User: The target is the chi subunit of DNA polymerase III from Pseudomonadota.

Target sequence: MARVQFYHNAENPLALACELAARAYASGRRVAVRVPGPAAARELDQLLWSFEPLLFVPHVMADAPLAARTPVVIGDAARTTRWPHAELLFNLADDIPPDFERFRMLVEIVGQSEAMKIPARARWAHYKQRELPLQAFDAVRREAL

Starting minibinder: MAFNFSDLSIEPRIRMLRRALAFYREALRYDAGDDFLAHRYARIIRAIERELRRLEREDDDRR

The predicted pose of the binder on its target:
Amino acid sequence: MARVQFYHNAENPLALACELAARAYASGRRVAVRVPGPAAARELDQLLWSFEPLLFVPHVMADAPLAARTPVVIGDAARTTRWPHAELLFNLADDIPPDFERFRMLVEIVGQSEAMKIPARARWAHYKQRELPLQAFDAVRREAL
Amino acid sequence: MAFNFSDLSIEPRIRMLRRALAFYREALRYDAGDDFLAHRYARIIRAIERELRRLEREDDDRR
């Protein structure tokens, strides 16, 4: 059964995704990061290389040959229909990820703009209607709501 | 609280770097025909090996 966590009010959603992916990697977990488009994927790739220089978090695009063996995979919502991982799915896109229930945990990462918040409220309502285990955190304060 | 690699104790840091090293060694073997990727992976491997040697010496000095 998939559990759902919302990290909302993020000042920089991609930077938060890096931090959470690094924590997951340090704990021995595999992460799939779903982003809204190819520009966000490139930015996340660059951030993962630079945000902690001595960390060396292994990451590739989800369609790369080594994706199934890589701790962190990145895919944009339009191109990535299947994921090699089943542990953690991070969603930075506006829609409900297809087949997210196969993951142990779905992590919704939502920024401060209304353009991100409005679709995120619809996703929250969907998960709540589904009666999924659902938890929210304020990304600035790092507190449960 | 932001993630900071240096806040971890020595043993978890060594484990994380060994996992990354194994991955990049495999990636280098798989992509050996791509000069750009091969050079990139080789640089990453050398950087990881340097940091592992540093941490392993530090760990030994504590004993």

All structures, and all verdicts on whether binding rises, falls or holds, are computed rather than measured.

How do you rate F3W+F5K as a change to the binder?

Reply: Harmful, most likely. Both phenylalanines sit in the binder's opening loop: Phe3 lies against the target's Ala22, Arg23, Ala26 and Leu55, and Phe5 against its Leu54 and Leu55. The candidate cannot be placed reliably on the target. Extra bulk at position 3 or a charge beside the leucines could be responsible. The starting design remains the running best.

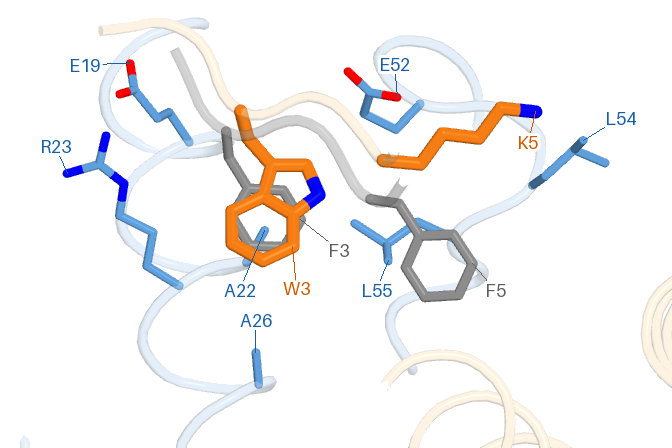
F3W+F5K near the target's Ala22, Arg23, Leu54 and Leu55, with old side chains gray, new ones orange and target residues blue. The close-ups each come from a single predicted structure, whose polar contacts are dashed; only those that persist from model to model count as bonds in the text.

User: Gain, loss or no change from D31Y?

Reply: A predicted gain. Asp31, in the binder's first helix, has no steady partner, whereas tyrosine reaches Leu66 in a target loop, plausibly covering a nonpolar surface that suits aspartate poorly. The binder's Tyr24 also gains a hydrogen bond to the backbone of target Phe56. D31Y is carried forward.

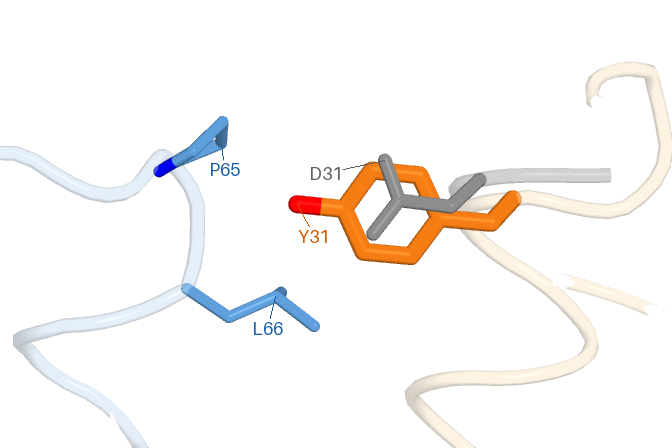
D31Y beside the target's Pro65 and Leu66.

User: Is F5L+L17E bad news for binding?

Reply: Yes, the prediction is bad news. Leucine at binder position 5 still meets the target's Leu54 and Leu55. In the first helix, however, Leu17 rests on target Phe56, and glutamate only grazes that patch. Binder Ala20 picks up contact with Phe56, while Tyr24 loses its bond to that backbone. A charge facing nonpolar residues may be the cost, though neither mutation is isolated. Both are dropped.

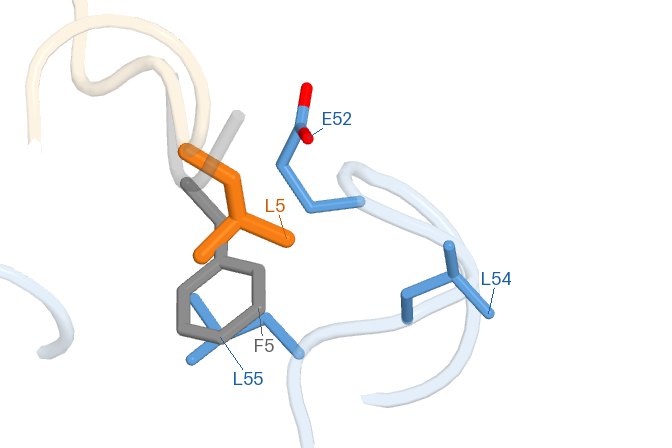
F5L with the target's Glu52, Leu54 and Leu55.

User: Rate M16I for its effect on binding.

Reply: Beneficial, most likely. In the binder's first helix, Met16 touches the target's Tyr25, Ala26 and Leu55, and its backbone hydrogen-bonds to Tyr25. Isoleucine keeps only the packing with Tyr25 and Ala26. Binder Arg19 stops leaning on Tyr25, and the backbone of binder Phe5 gains a bond to target Glu52. These contacts don't clearly explain the gain, though a less flexible side chain may fit better. M16I joins the running best.

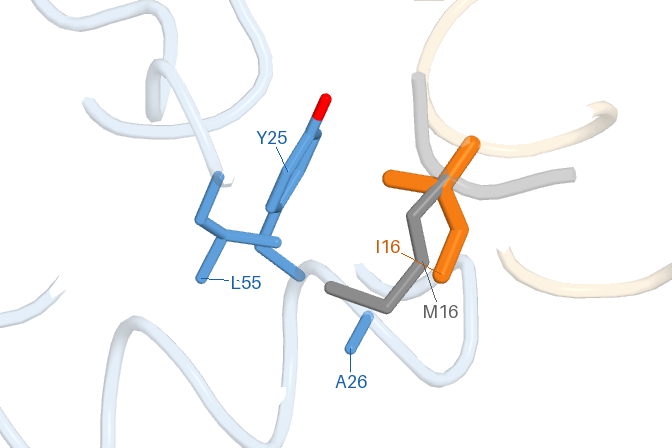
M16I among the target's Tyr25, Ala26 and Leu55.

User: Does A2V+Y24F bring a gain, a loss or no change?

Reply: No change is predicted. Either residue at binder loop position 2 only brushes the target's Glu19 and Arg23. In the first helix, Phe24 keeps tyrosine's contacts with target Trp49, Phe56 and Pro58, but loses the hydrogen bonds to the backbone of Phe56 and Val57. The backbone of binder Ile16 gains a bond to target Tyr25. The ring at 24 seems to matter more than its hydroxyl. The running best stays.

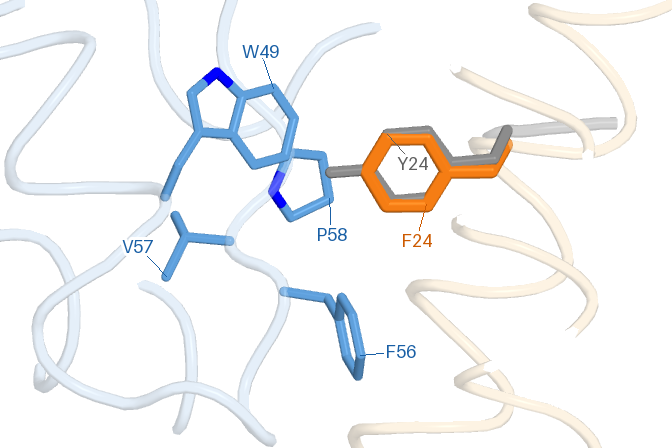
Y24F with the target's Trp49, Phe56, Val57 and Pro58.

User: Would I16Y+I44T be bad news?

Reply: Yes, binding is expected to weaken. Binder Tyr16 keeps the target's Tyr25 and Ala26, and reaches Leu55, hydrogen-bonding to its backbone. Thr44, in the second helix, still meets target Trp49 and Phe56. Binder Arg19 and Tyr41 gain contact with Tyr25 and Trp49 respectively, while Phe5 loses its bond to target Glu52. Crowding at 16 or polarity at 44 might outweigh the added contacts. Neither mutation is kept.

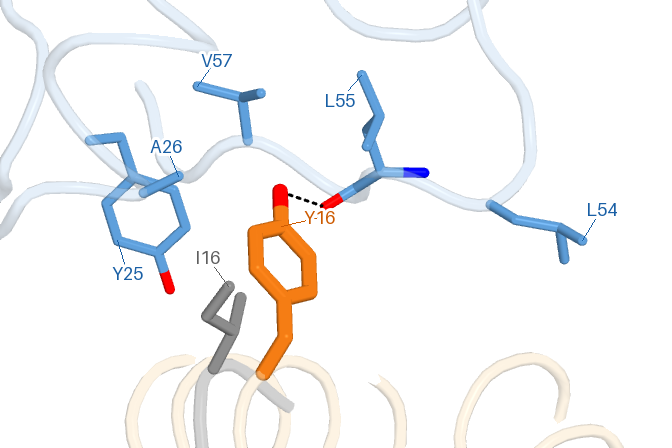
I16Y near the target's Tyr25, Ala26 and Leu55.

User: How does M1R+R40H rate?

Reply: Probably beneficial. At the start of the binder's loop, Met1 hardly reaches target Glu19, while Arg1 hydrogen-bonds through its backbone to target Arg23. In the second helix, position 40 skims target Trp49 as either arginine or histidine. A backbone bond doesn't require arginine, so the cause is unclear, and neither mutation can take sole credit. Both enter the running best.

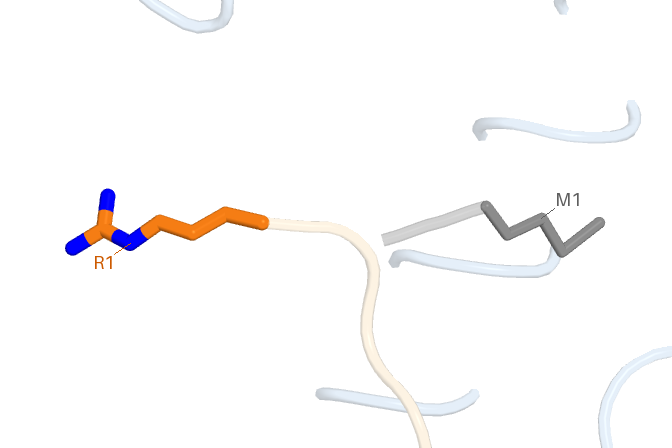
M1R, with the old binder laid onto the new pose and no target residue close enough to draw.

User: Gain, loss or no change from A2G?

Reply: No change, as modelled. Like alanine, glycine in this binder loop makes only glancing contact with the target's Glu19 and Arg23, so the methyl group appears to contribute little. The running best keeps Ala2.

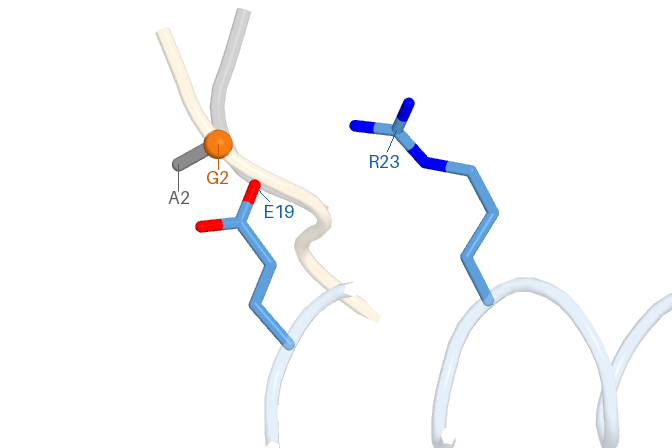
A2G near the target's Glu19 and Arg23.

User: Is I44T on its own bad news?

Reply: Yes, it is predicted to hurt. In the running best, Ile44 of the second helix lies against target Trp49; threonine contacts target Phe56 instead. A smaller, more polar side chain probably covers this aromatic patch less well. That could also account for the I16Y+I44T result, leaving the effect of Tyr16 unsettled. Ile44 stays.

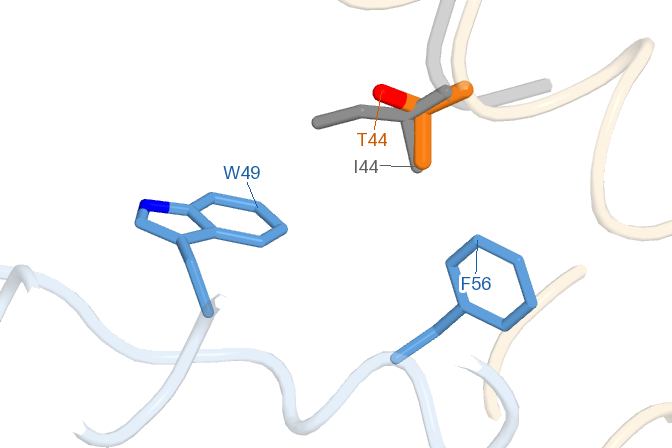
I44T beside the target's Trp49 and Phe56.

User: Rate the candidate Y30E+E51R.

Reply: Most likely harmful. Tyr30, in the binder's first helix, covers the target's Pro65 and Leu66, while glutamate retains only Leu66. In the second helix, Arg51 touches target Leu54 as glutamate does. Binder Phe3 also loses contact with target Ala22. Swapping a ring for a charge over a nonpolar loop is a plausible cause, though E51R may contribute. The candidate is set aside.

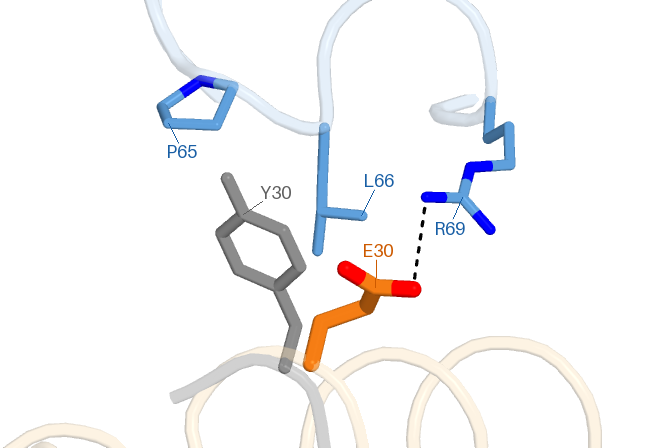
Y30E with the target's Pro65, Leu66 and Arg69.

User: Is R19E+Y31F a gain, a loss or no change?

Reply: A computed loss. Both positions are in the binder's first helix. Arg19 hydrogen-bonds to the backbone of target Tyr25, whereas glutamate finds no lasting partner. Phe31 keeps target Leu66 and adds Pro65, and binder Phe5 loses its backbone bond to target Glu52. Glutamate cannot replace arginine as a hydrogen-bond donor, which may explain the loss, but the mutations aren't separated. The running best is unchanged.

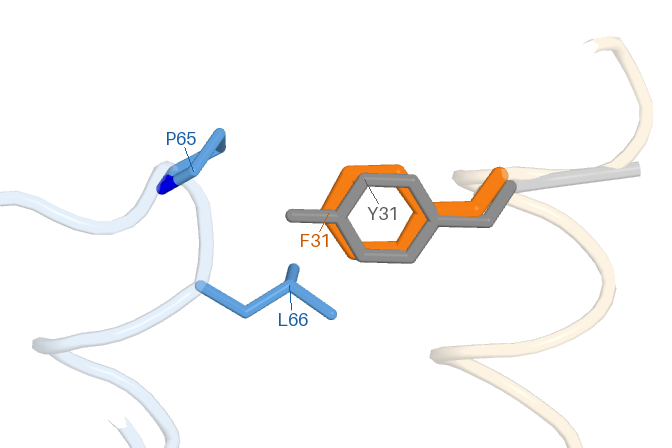
Y31F beside the target's Pro65 and Leu66.

User: Does F23W+E26R spell bad news for binding?

Reply: No, the prediction is good news. In the binder's first helix, Trp23 keeps phenylalanine's contacts with target Pro58 and Thr70, extends to Val60, and hydrogen-bonds to Thr70 and the backbone of Arg69. Binder Glu26 has a salt bridge with Arg69; Arg26 still touches that residue but brings like charges together. Tryptophan's larger ring and its NH look the likelier source of the gain, though the mutations come as a pair. Both are carried forward.

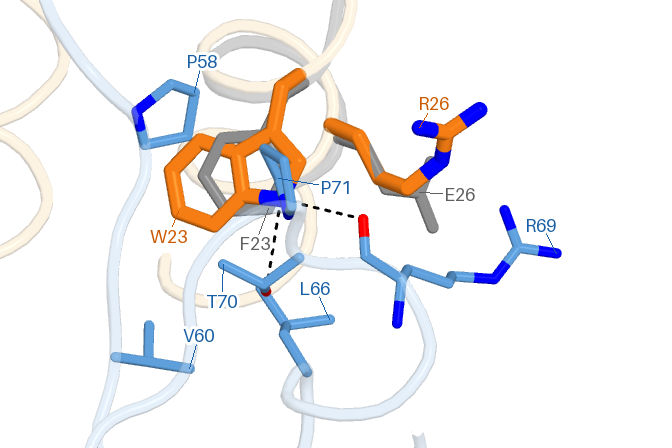
F23W+E26R with the target's Pro58, Val60, Arg69 and Thr70.

User: How would you rate Y24F+R26E?

Reply: Neutral, most likely. Binder Glu26 restores the salt bridge with target Arg69, while Phe24 again keeps its ring contacts and gives up the bonds to the target backbone. In the binder's loop, Phe5 gains contact with target Glu52 and Phe3 loses target Ala22. The effects may be small or may cancel; either way, the previous gain can survive without Arg26. The running best retains Tyr24 and Arg26.

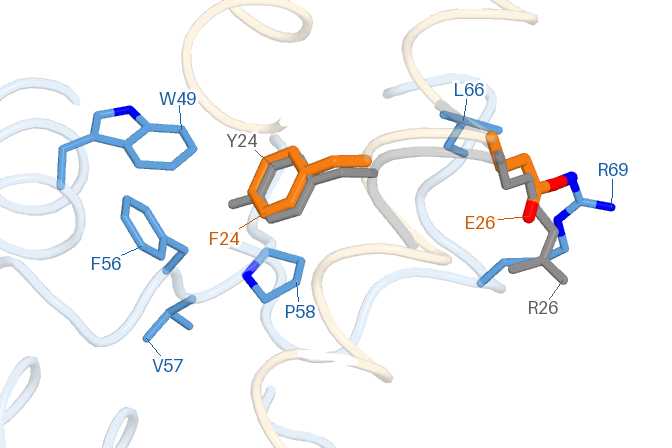
Y24F+R26E with the target's Trp49, Phe56, Pro58 and Arg69.

User: Gain, loss or no change from W23Q+E51Y?

Reply: A large predicted loss. In the running best, Trp23 nestles against the target's Pro58, Val60 and Thr70, and Glu51 lies by target Leu54. The candidate has no dependable bound arrangement, so its contacts cannot be read. Glutamine can form hydrogen bonds but lacks tryptophan's broad ring, a plausible cause, although tyrosine at 51 may share the blame. Neither mutation is adopted.

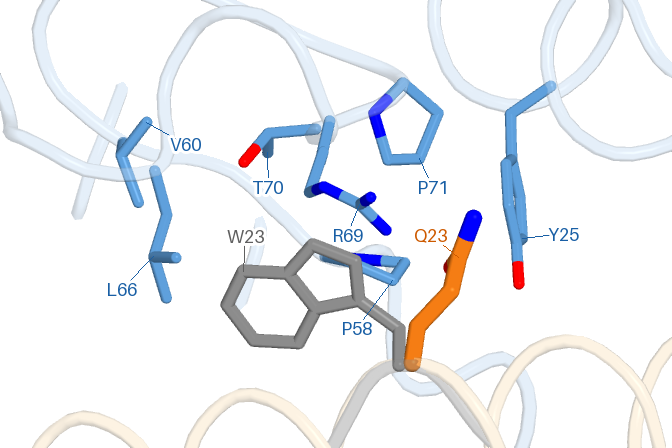
W23Q laid onto the earlier design's pose, near the target's Pro58, Val60, Arg69 and Thr70.

User: Is E51Q bad news for the binder?

Reply: No, it is predicted to be neither good nor bad. Glutamine in the second helix rests against target Leu54 just as glutamate does, suggesting that the negative charge is dispensable. Binder Phe3 loses contact with target Ala22 at no evident cost. The running best keeps Glu51.

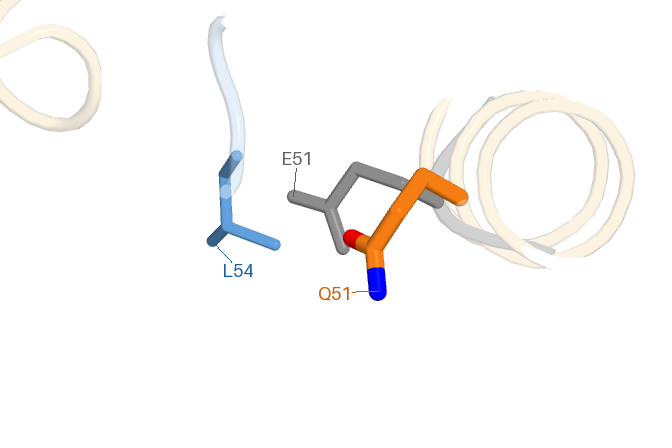
E51Q beside the target's Leu54.

User: Rate R26K+Y30F as a modification.

Reply: Probably neutral. In the binder's first helix, lysine keeps a positive charge against target Arg69, and Phe30 covers target Pro65 and Leu66 as tyrosine does. Binder His40 slips away from target Trp49. Both swaps largely preserve the chemistry, which suggests that position 30 can do without its hydroxyl. The running best stands.

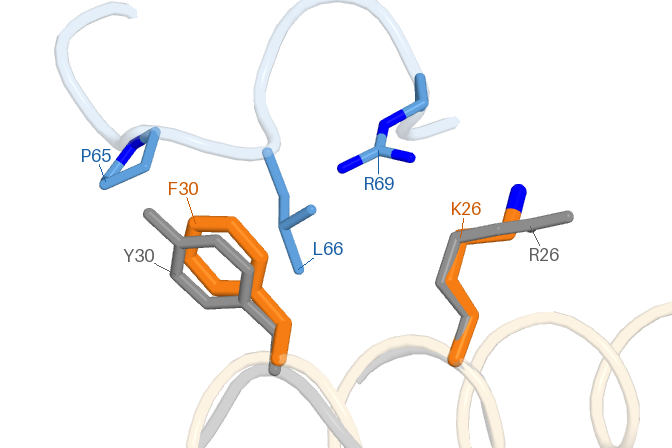
R26K+Y30F with the target's Pro65, Leu66 and Arg69.

User: Gain, loss or no change from A2G on the present running best?

Reply: No change is expected. Binder Ala2 just grazes target Glu19, and glycine lightly meets both Glu19 and Arg23. Binder His40 loses its contact with target Trp49, again with no apparent penalty. Position 2 still looks peripheral, and the mutation is not kept.

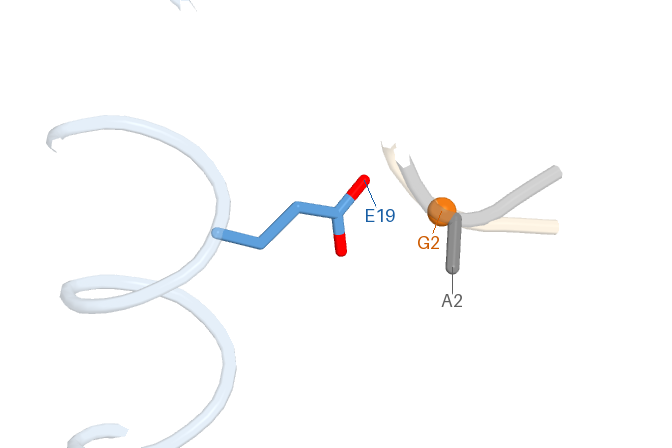
A2G near the target's Glu19.

User: Which design comes out best overall?

Reply: The one carrying M1R+M16I+F23W+E26R+D31Y+R40H. It is predicted to bind far better than the starting design, and its interface is modelled with confidence.

Its sequence: RAFNFSDLSIEPRIRILRRALAWYRRALRYYAGDDFLAHHYARIIRAIERELRRLEREDDDRR

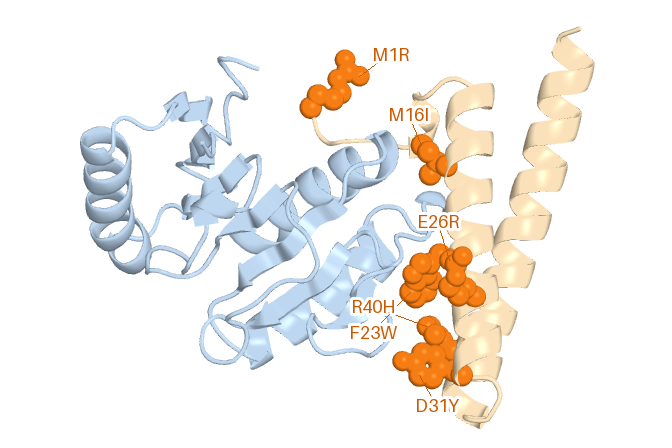
The whole final complex, with the target pale blue, the binder pale orange and side chains that differ from the start as orange spheres.

User: What does this target want from a binder?

Reply: The predictions favor a first helix that lays aromatic rings along the target's loops. That means tryptophan at binder position 23 against target Pro58, Val60 and Thr70, tyrosine or phenylalanine at 24 against Trp49, Phe56 and Pro58, and either of those at 30 over Pro65 and Leu66. Tyrosine is preferred to aspartate at 31, though its Leu66 contact is not a steady feature of the final model.

Around these, they favor nonpolar binder side chains: Ile16 by target Tyr25 and Ala26, Leu17 on Phe56, Ile44 by Trp49, and the loop's Phe3 and Phe5 near Ala22 and Leu54 respectively. Binder Arg19 seems worth keeping for its bond to the target backbone, while Arg1 and His40 are supported only as a pair. Binder position 2 appears tolerant, 26 seems to accept either charge, and 51 takes glutamine as readily as glutamate.

The predictions argue against putting polar or charged residues in place of the binder's nonpolar contacts. That is clearest at position 44, and is suggested by paired mutations at 5, 17, 23 and 30.